Researcher: The target is a PilZ domain-containing protein from Sphingomonas.

Target sequence: MPTSVMNVRPQARRKIFQLGELCLGDRSLRVHLLDVSEGGARLHCPTVLSVGTAVTLRWQQENWRAVVVWAGSNKCGVRFIAPLAHSSIEALTAPL

Starting minibinder: QLAFRRFRNRELRRILIAVYEELRRRGRYQYLQGLAQPKTPRQAYESLDPLIDYHADLVPERVVRRFRRNRAEIKAAVAQ

Here is the predicted structure of the unmutated complex.
Amino acid sequence: MPTSVMNVRPQARRKIFQLGELCLGDRSLRVHLLDVSEGGARLHCPTVLSVGTAVTLRWQQENWRAVVVWAGSNKCGVRFIAPLAHSSIEALTAPL
Amino acid sequence: QLAFRRFRNRELRRILIAVYEELRRRGRYQYLQGLAQPKTPRQAYESLDPLIDYHADLVPERVVRRFRRNRAEIKAAVAQ
Repeated sequence: MPTSVMNVRPQARRKIFQLGELCLGDRSLRVHLLDVSEGGARLHCPTVLSVGTAVTLRWQQENWRAVVVWAGSNKCGVRFIAPLAHSSIEALTAPL
Repeated sequence: QLAFRRFRNRELRRILIAVYEELRRRGRYQYLQGLAQPKTPRQAYESLDPLIDYHADLVPERVVRRFRRNRAEIKAAVAQ
């Protein structure tokens, strides 16, 4: 049976603007979360990170283990080791 | 009460005031949360730059142009 939905993403990215912290060993970096899905996030990060770097993304009382999957001069993308809970996505997108 | 009203860099201060007031006027509280009421010029630049880069449509166009025109000067000023 052919698959009929080859280009549909399983989780839509939600556009946000949240101040967070990206932890690398005993160092941490101030970052902004620009969009988020269960599987990953796009970050504004003024420090250039290496692809493959293991990180923990902290936001409020949440800690999410992730890996850097692409990096530019001011931005990077991370993939979460475990998908974010729906409640975390809702908190990130509707913080009131 | 907002610390950035006392920043010495005139352009940074004016842009932040305009951005903050517009986001409040439009009820865009999530984006005010991301600005986090910066206490230093460096923190202010670090929040303002991605806000304008990724969410320029939330900011008056005249303010976006003013920031982009002065970005390098502001960045250099906050690095000192």

Modeller: Every structure and binding outcome here is computed, not measured.

Researcher: Should I expect Q43H with E46D to boost binding?

Modeller: No, expect a decline. Both sit in binder helix 3. His43 keeps the glutamine's packing and backbone hydrogen bond with target Arg30, but the shorter Asp46 loses Glu46's salt bridge to that arginine, which may be the cost.

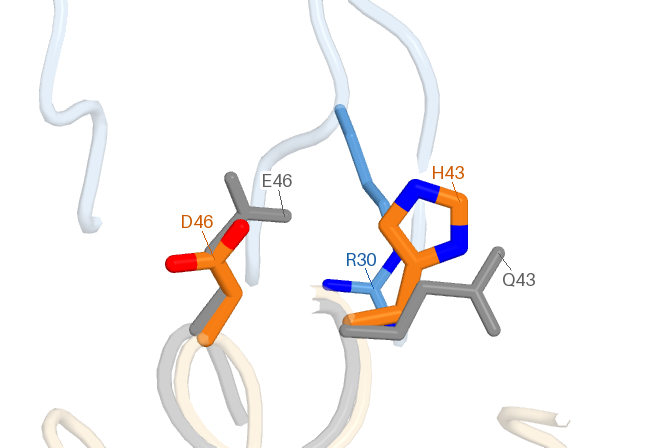
Q43H and E46D beside target Arg30, with old side chains gray, new ones orange and target residues blue. In every panel, a dashed line is a polar contact in that particular model; the text goes by what most predictions agree on, which may be fewer bonds.

Researcher: Does the Q30N, S47R, P50H, Y54K variant lose affinity?

Modeller: Yes, a large loss is predicted, with no reliable pose to explain it. Originally, Gln30 in binder helix 2 hydrogen-bonds to the backbone of target Phe17 and Thr93, and Ser47 to target Arg30. Binder Pro50 and Tyr54 supply packing.

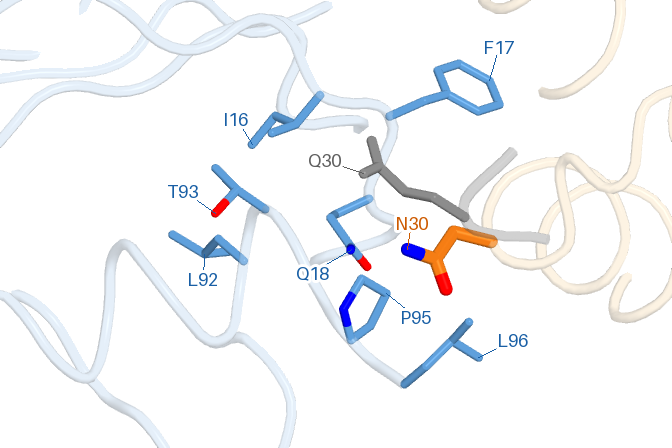
Q30N overlaid on the earlier pose, near target Ile16, Phe17 and Thr93.

Researcher: What does L51F do to affinity?

Modeller: Nothing meaningful; predicted affinity holds steady. Either side chain rests against target Phe17 from helix 3. Contacts gained by binder Tyr29 and Tyr31 may offset those lost by Gly34 and Pro50. The starting design remains the current lead.

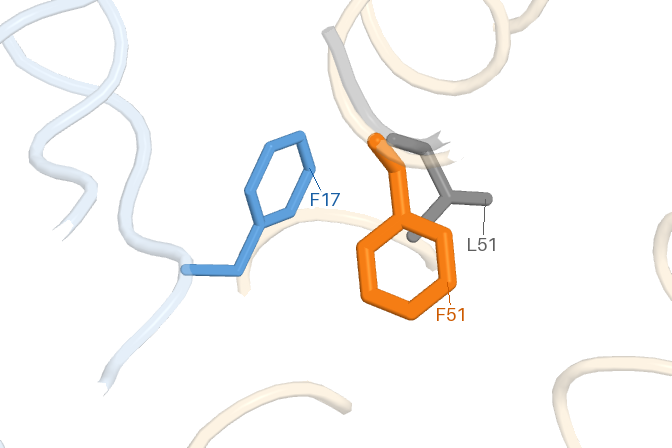
L51F beside target Phe17.

Researcher: Is Q33R an upgrade?

Modeller: No, a predicted downgrade. In helix 2, Gln33 only grazes target Gln18 and Gln60, whereas arginine lies against target Leu96. Binder Gly34 loses its backbone hydrogen bond to target His32, and Ser47 switches from target Arg30 to His32. These changes don't clearly explain the decline.

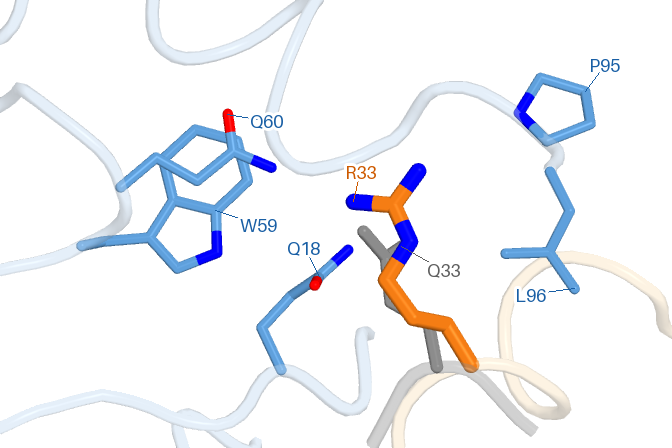
Q33R near target Gln18, Gln60 and Leu96.

Researcher: How do Y29R, L51F, Y54D and H55R together affect the bound state?

Modeller: It is predicted to be stabilised, and this becomes the current lead. Binder Asp54 trades tyrosine's contacts with target Lys15 for salt bridges to target Arg42 and Lys75, a plausible gain from complementary charge. Binder Arg55 leaves histidine's contacts with target Lys15, Ile16 and Phe17 to hydrogen-bond with the Leu34 backbone, despite the like charge of target Arg42 nearby. Binder Arg29 gains packing against target Pro95, and Phe51 stays on target Phe17. No edit can take sole credit.

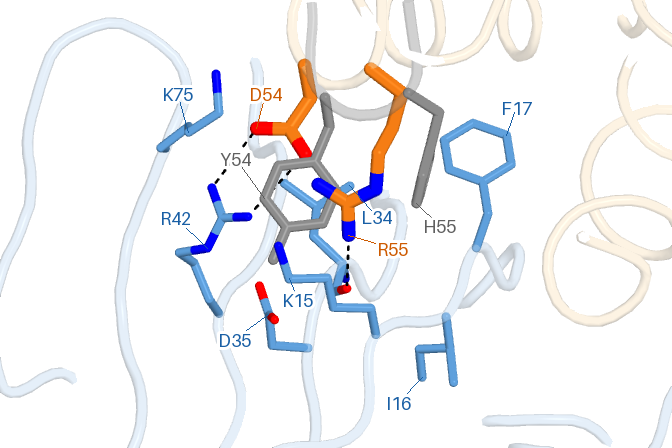
Y54D and H55R near target Lys15, Leu34, Arg42 and Lys75.

Researcher: Should I expect Q30V with Q33R to boost binding?

Modeller: Yes, a boost is likely, and both join the current lead. Binder Gln30 has only glancing contacts by now, while nonpolar valine settles against target Ile16 and Thr93. Binder Arg33 keeps glutamine's contact with target Leu96 but not Gln18, and Arg29 gains a backbone hydrogen bond to Leu96. Since Q33R alone fares worse in the starting design, either valine drives the gain or the context matters.

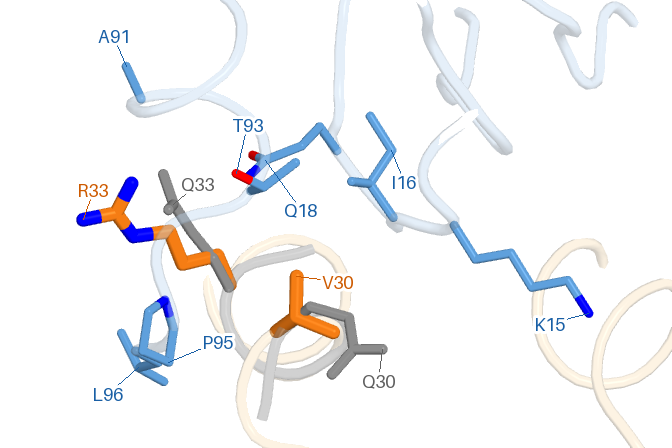
Q30V and Q33R near target Ile16, Thr93 and Leu96.

Researcher: Does the P50A variant lose affinity?

Modeller: No, it gains a great deal of predicted affinity and becomes the current lead. Binder Pro50 touches target Phe17 and His44; alanine adds His32, and binder Asp53 now leans on His44 too. A methyl group probably fits neatly among these rings, and removing proline may also relieve strain in helix 3.

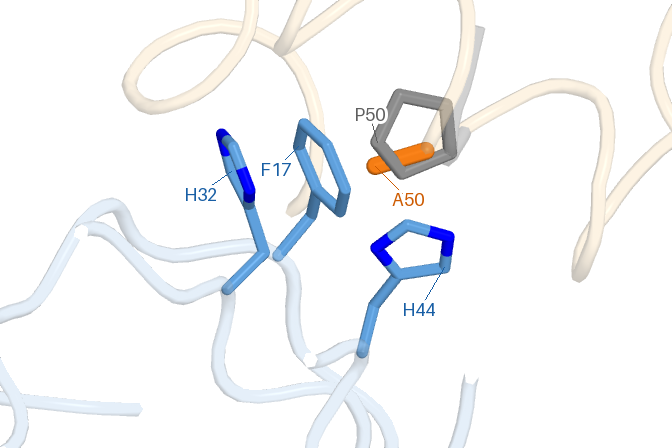
P50A among target Phe17, His32 and His44.

Researcher: What do V30T and S47K do to affinity?

Modeller: They lower it sharply in the prediction. Binder Lys47 retains serine's contacts with target Phe17 and His32, but Thr30 loses valine's snug fit against target Ile16 and Thr93. A hydroxyl may suit that spot poorly, though the lysine could contribute.

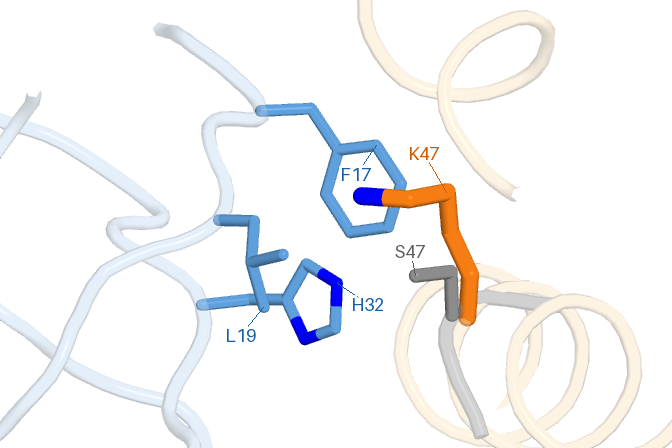
S47K near target Phe17, Leu19 and His32.

Researcher: Is R33L with A50Q an upgrade?

Modeller: No, a large predicted downgrade. Binder Leu33 still meets target Leu96. Binder Gln50 hydrogen-bonds to target His32 but gives up alanine's packing against that ring and Phe17, suggesting it is too large or polar here.

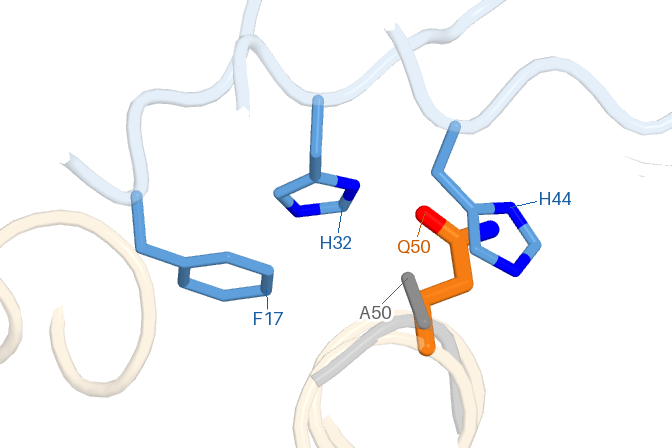
A50Q among target Phe17, His32 and His44.

Researcher: How would you characterise the bound state with Y31S, R33Y, Q43E and F51Y?

Modeller: Strongly destabilised, by prediction. Binder Tyr31 spans target Lys15, Ile16 and Phe17; serine offers hydrogen bonds to the Phe17 backbone and Gln18 instead, probably a poor exchange. Binder Glu43 drifts off target Arg30 despite their opposite charges. The new tyrosines keep their predecessors' partners.

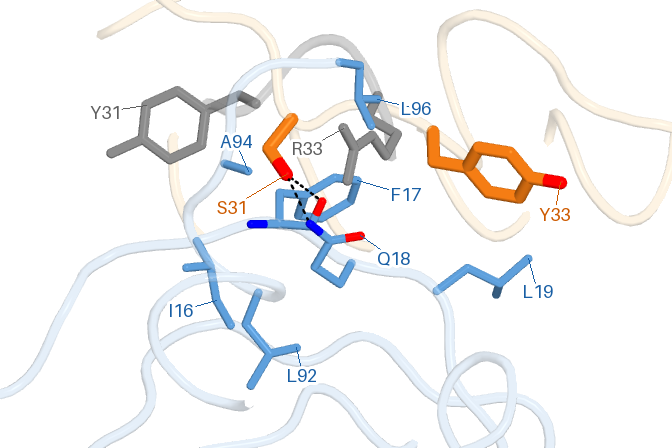
Y31S and R33Y near target Phe17, Gln18 and Leu96.

Researcher: Should I expect R33A, Q43W, E46W and A50Y to boost binding?

Modeller: No, expect a steep decline. Binder Trp43 stays on target Arg30, and Trp46 spreads over target Leu19, Arg30, Val31 and His32, but the salt bridge goes. Binder Tyr50 loses target Phe17, and Ala33 scarcely reaches target Leu96. Aromatic bulk apparently fails to compensate.

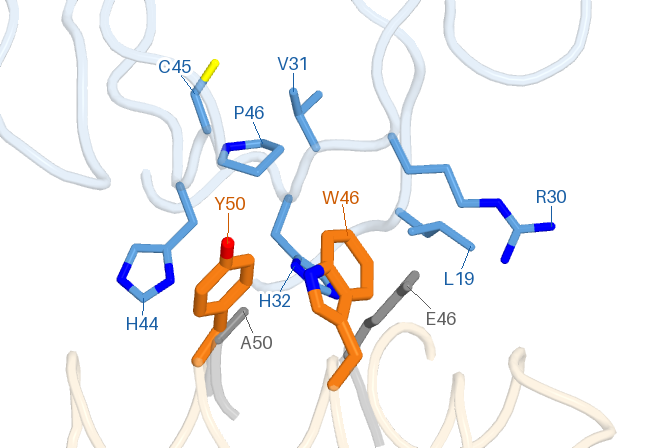
E46W and A50Y near target Arg30, His32 and His44.

Researcher: Does the G34V variant lose affinity?

Modeller: Yes, heavily, according to the prediction. Glycine in helix 2 just brushes target Phe17, while valine presses against Phe17 and Gln18. Elsewhere, binder Tyr31 loses target Lys15, Asp54 its salt bridge to target Lys75, and Arg55 its hydrogen bond to target Leu34. A side chain here may nudge the binder out of position.

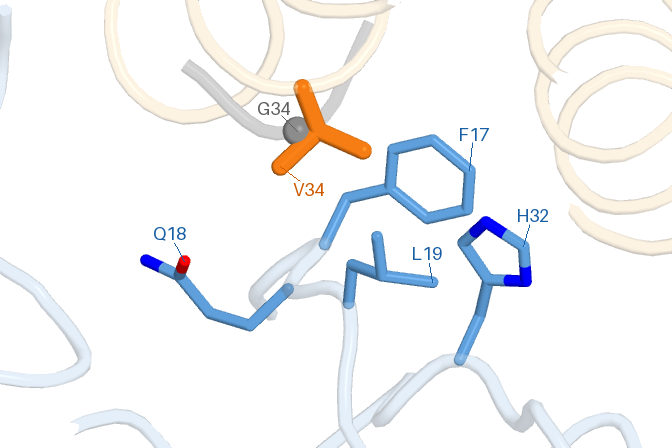
G34V near target Phe17 and Gln18.

Researcher: What do G34N, E46D, A50S and R55Q do to affinity?

Modeller: They are predicted to lower it greatly. Binder Asn34 adds a hydrogen bond to the target Phe17 backbone, and Asp46 keeps the salt bridge to target Arg30 this time. Binder Ser50 hydrogen-bonds to target His32 and His44 but loses Phe17, while Gln55 has no lasting contact. The new polar bonds seem not to repay the lost packing.

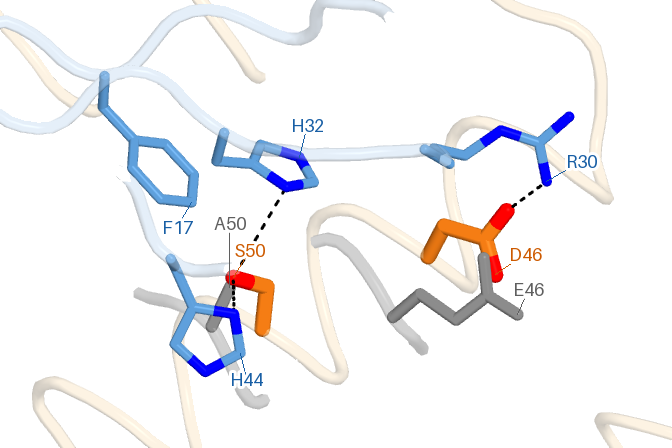
E46D and A50S near target Arg30, His32 and His44.

Researcher: Is L32Y, E46A, S47R and D54Y together an upgrade?

Modeller: No, a major downgrade is predicted. Binder Ala46 forfeits the salt bridge to target Arg30, and Tyr54 swaps those to target Arg42 and Lys75 for backbone hydrogen bonds and packing. Removing both acids plausibly hurts against this basic surface. Binder Arg47 shifts from target Phe17 toward Leu19, and position 32 remains peripheral.

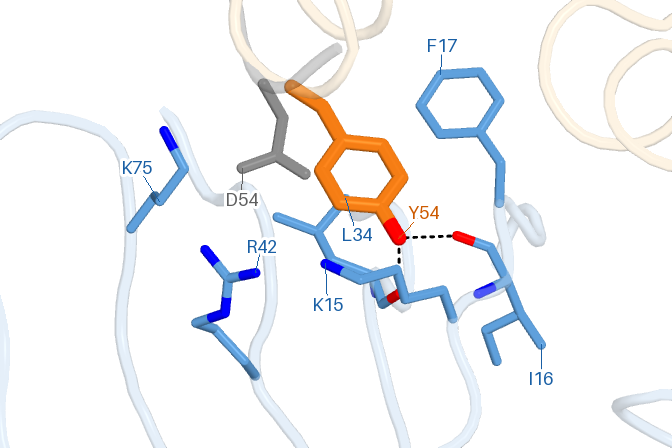
D54Y near target Leu34, Arg42 and Lys75.

Researcher: What is the impact of Y31I, S47F, F51Y and R55Q on the bound state?

Modeller: Marked destabilisation is expected. All the new side chains touch target Phe17, but binder Ile31 loses target Lys15 and Ile16, Phe47 loses target His32, and Gln55 loses target Lys15 and Leu34. Gathering around Phe17 may not replace those wider contacts.

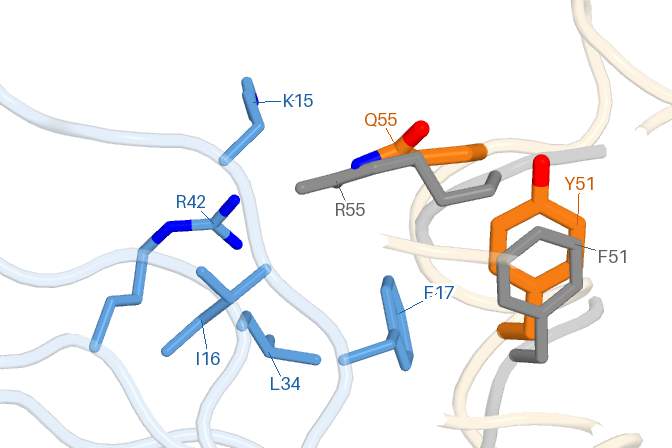
F51Y and R55Q near target Lys15, Phe17 and Leu34.

Researcher: Should I expect R29W, V30S, Y31M and D53H to boost binding?

Modeller: No, expect a large decline. Binder Met31 preserves tyrosine's partners, but Trp29 loses the hydrogen bond to target Leu96, Ser30 loses target Ile16, and His53 loses the salt bridge to target Lys75. Any of these could matter.

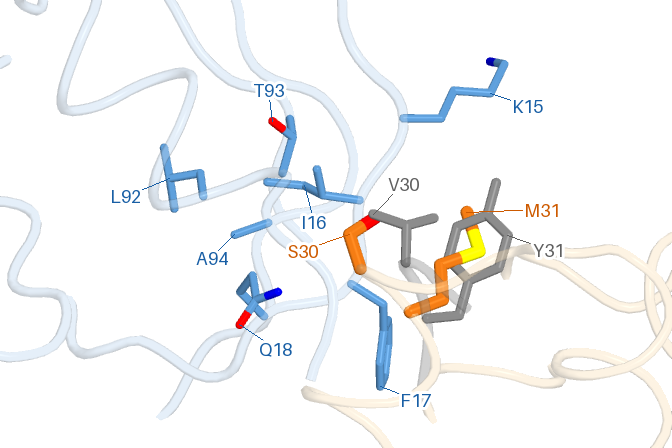
V30S and Y31M near target Ile16, Phe17 and Thr93.

Researcher: Does the Y31F, L35E variant lose affinity?

Modeller: Yes, a large loss is predicted, and the pose shifts. Binder Phe31 retains only target Phe17, while Glu35 abandons leucine's contact with that ring. A charge probably suits this hydrophobic spot poorly, though the missing tyrosine hydroxyl may also count.

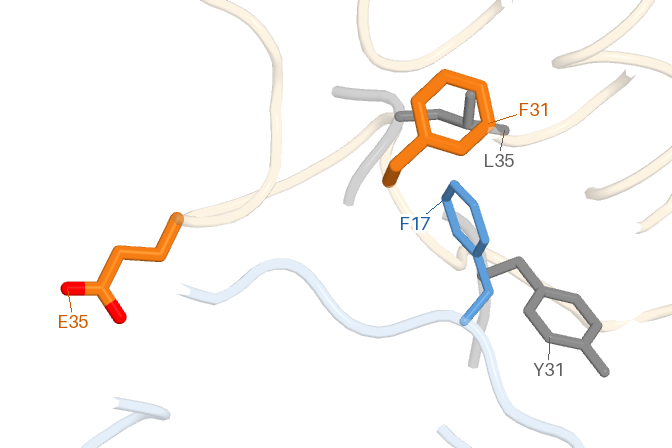
Y31F and L35E near target Phe17, with the old binder overlaid on the new pose.

Researcher: What do R33G and L35A do to affinity?

Modeller: They cut predicted affinity substantially. Binder Gly33 loses target Leu96, and Ala35 exchanges packing on target Phe17 for a backbone hydrogen bond to Gln18. Binder Val30 also loses its packing, suggesting that trimming these side chains loosens helix 2.

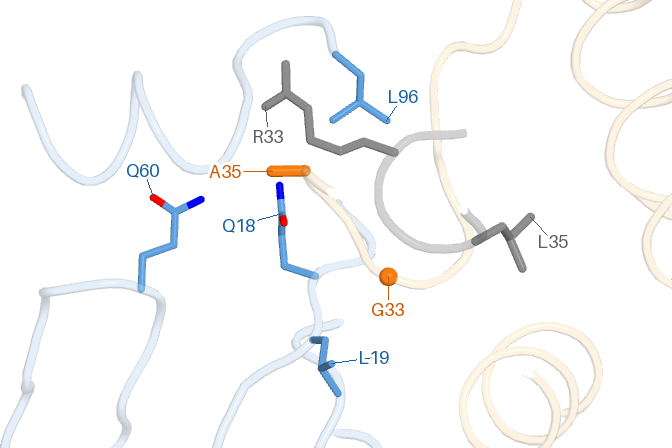
R33G and L35A near target Gln18 and Leu96, with the old binder overlaid on the new pose.

Researcher: Is Q37L with E46P an upgrade?

Modeller: No, a severe predicted downgrade, and no trustworthy pose emerges. Binder Gln37 normally rests on target Leu19. Proline cannot make Glu46's salt bridge to target Arg30 and may distort helix 3, but that is conjecture.

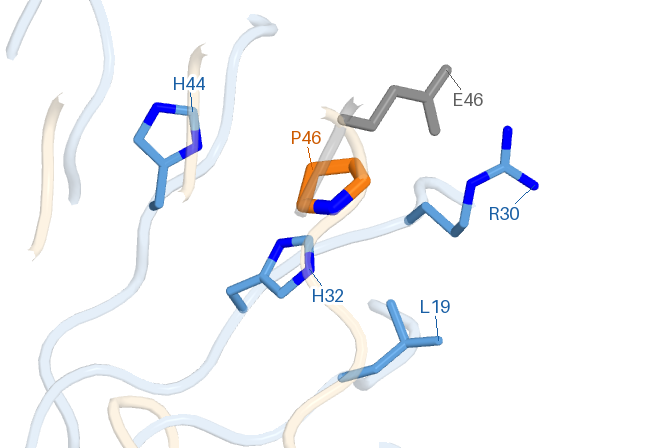
E46P overlaid on the earlier pose, near target Arg30 and His32.

Researcher: Which design is best overall?

Modeller: The one carrying Y29R, Q30V, Q33R, P50A, L51F, Y54D and H55R. It is predicted to bind far better than the start, with a confidently modelled interface.

Final sequence: QLAFRRFRNRELRRILIAVYEELRRRGRRVYLRGLAQPKTPRQAYESLDAFIDDRADLVPERVVRRFRRNRAEIKAAVAQ

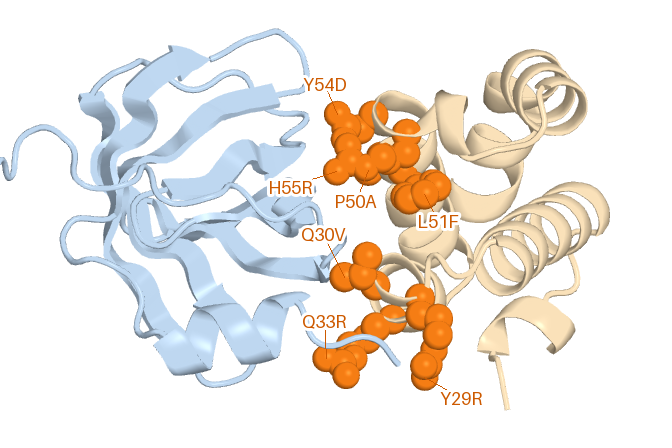
The final complex, with the target pale blue, the binder pale orange and side chains changed from the start as orange spheres.

Researcher: What does this target want from a binder?

Modeller: The predictions favor close packing around target Phe17, supplied by binder Tyr31, Leu35, Ser47 and Phe51. The clearest preferences are small residues: alanine at binder position 50, among target Phe17, His32 and His44, and glycine at 34.

Less certainly, because these edits come in groups, they favor nonpolar valine at binder position 30 against target Ile16 and Thr93, and long side chains at 29 and 33 beside target Pro95 and Leu96. They also favor acids facing the target's positive charges: binder Glu46 for Arg30, Asp53 for Lys75, and Asp54 for Arg42 and Lys75, with binder Arg55 reaching the target Leu34 backbone.

They argue against bulky or polar residues at binder position 50, side chains at 34, proline within helix 3, removing those acids, and trading hydrophobic packing for extra hydrogen bonds.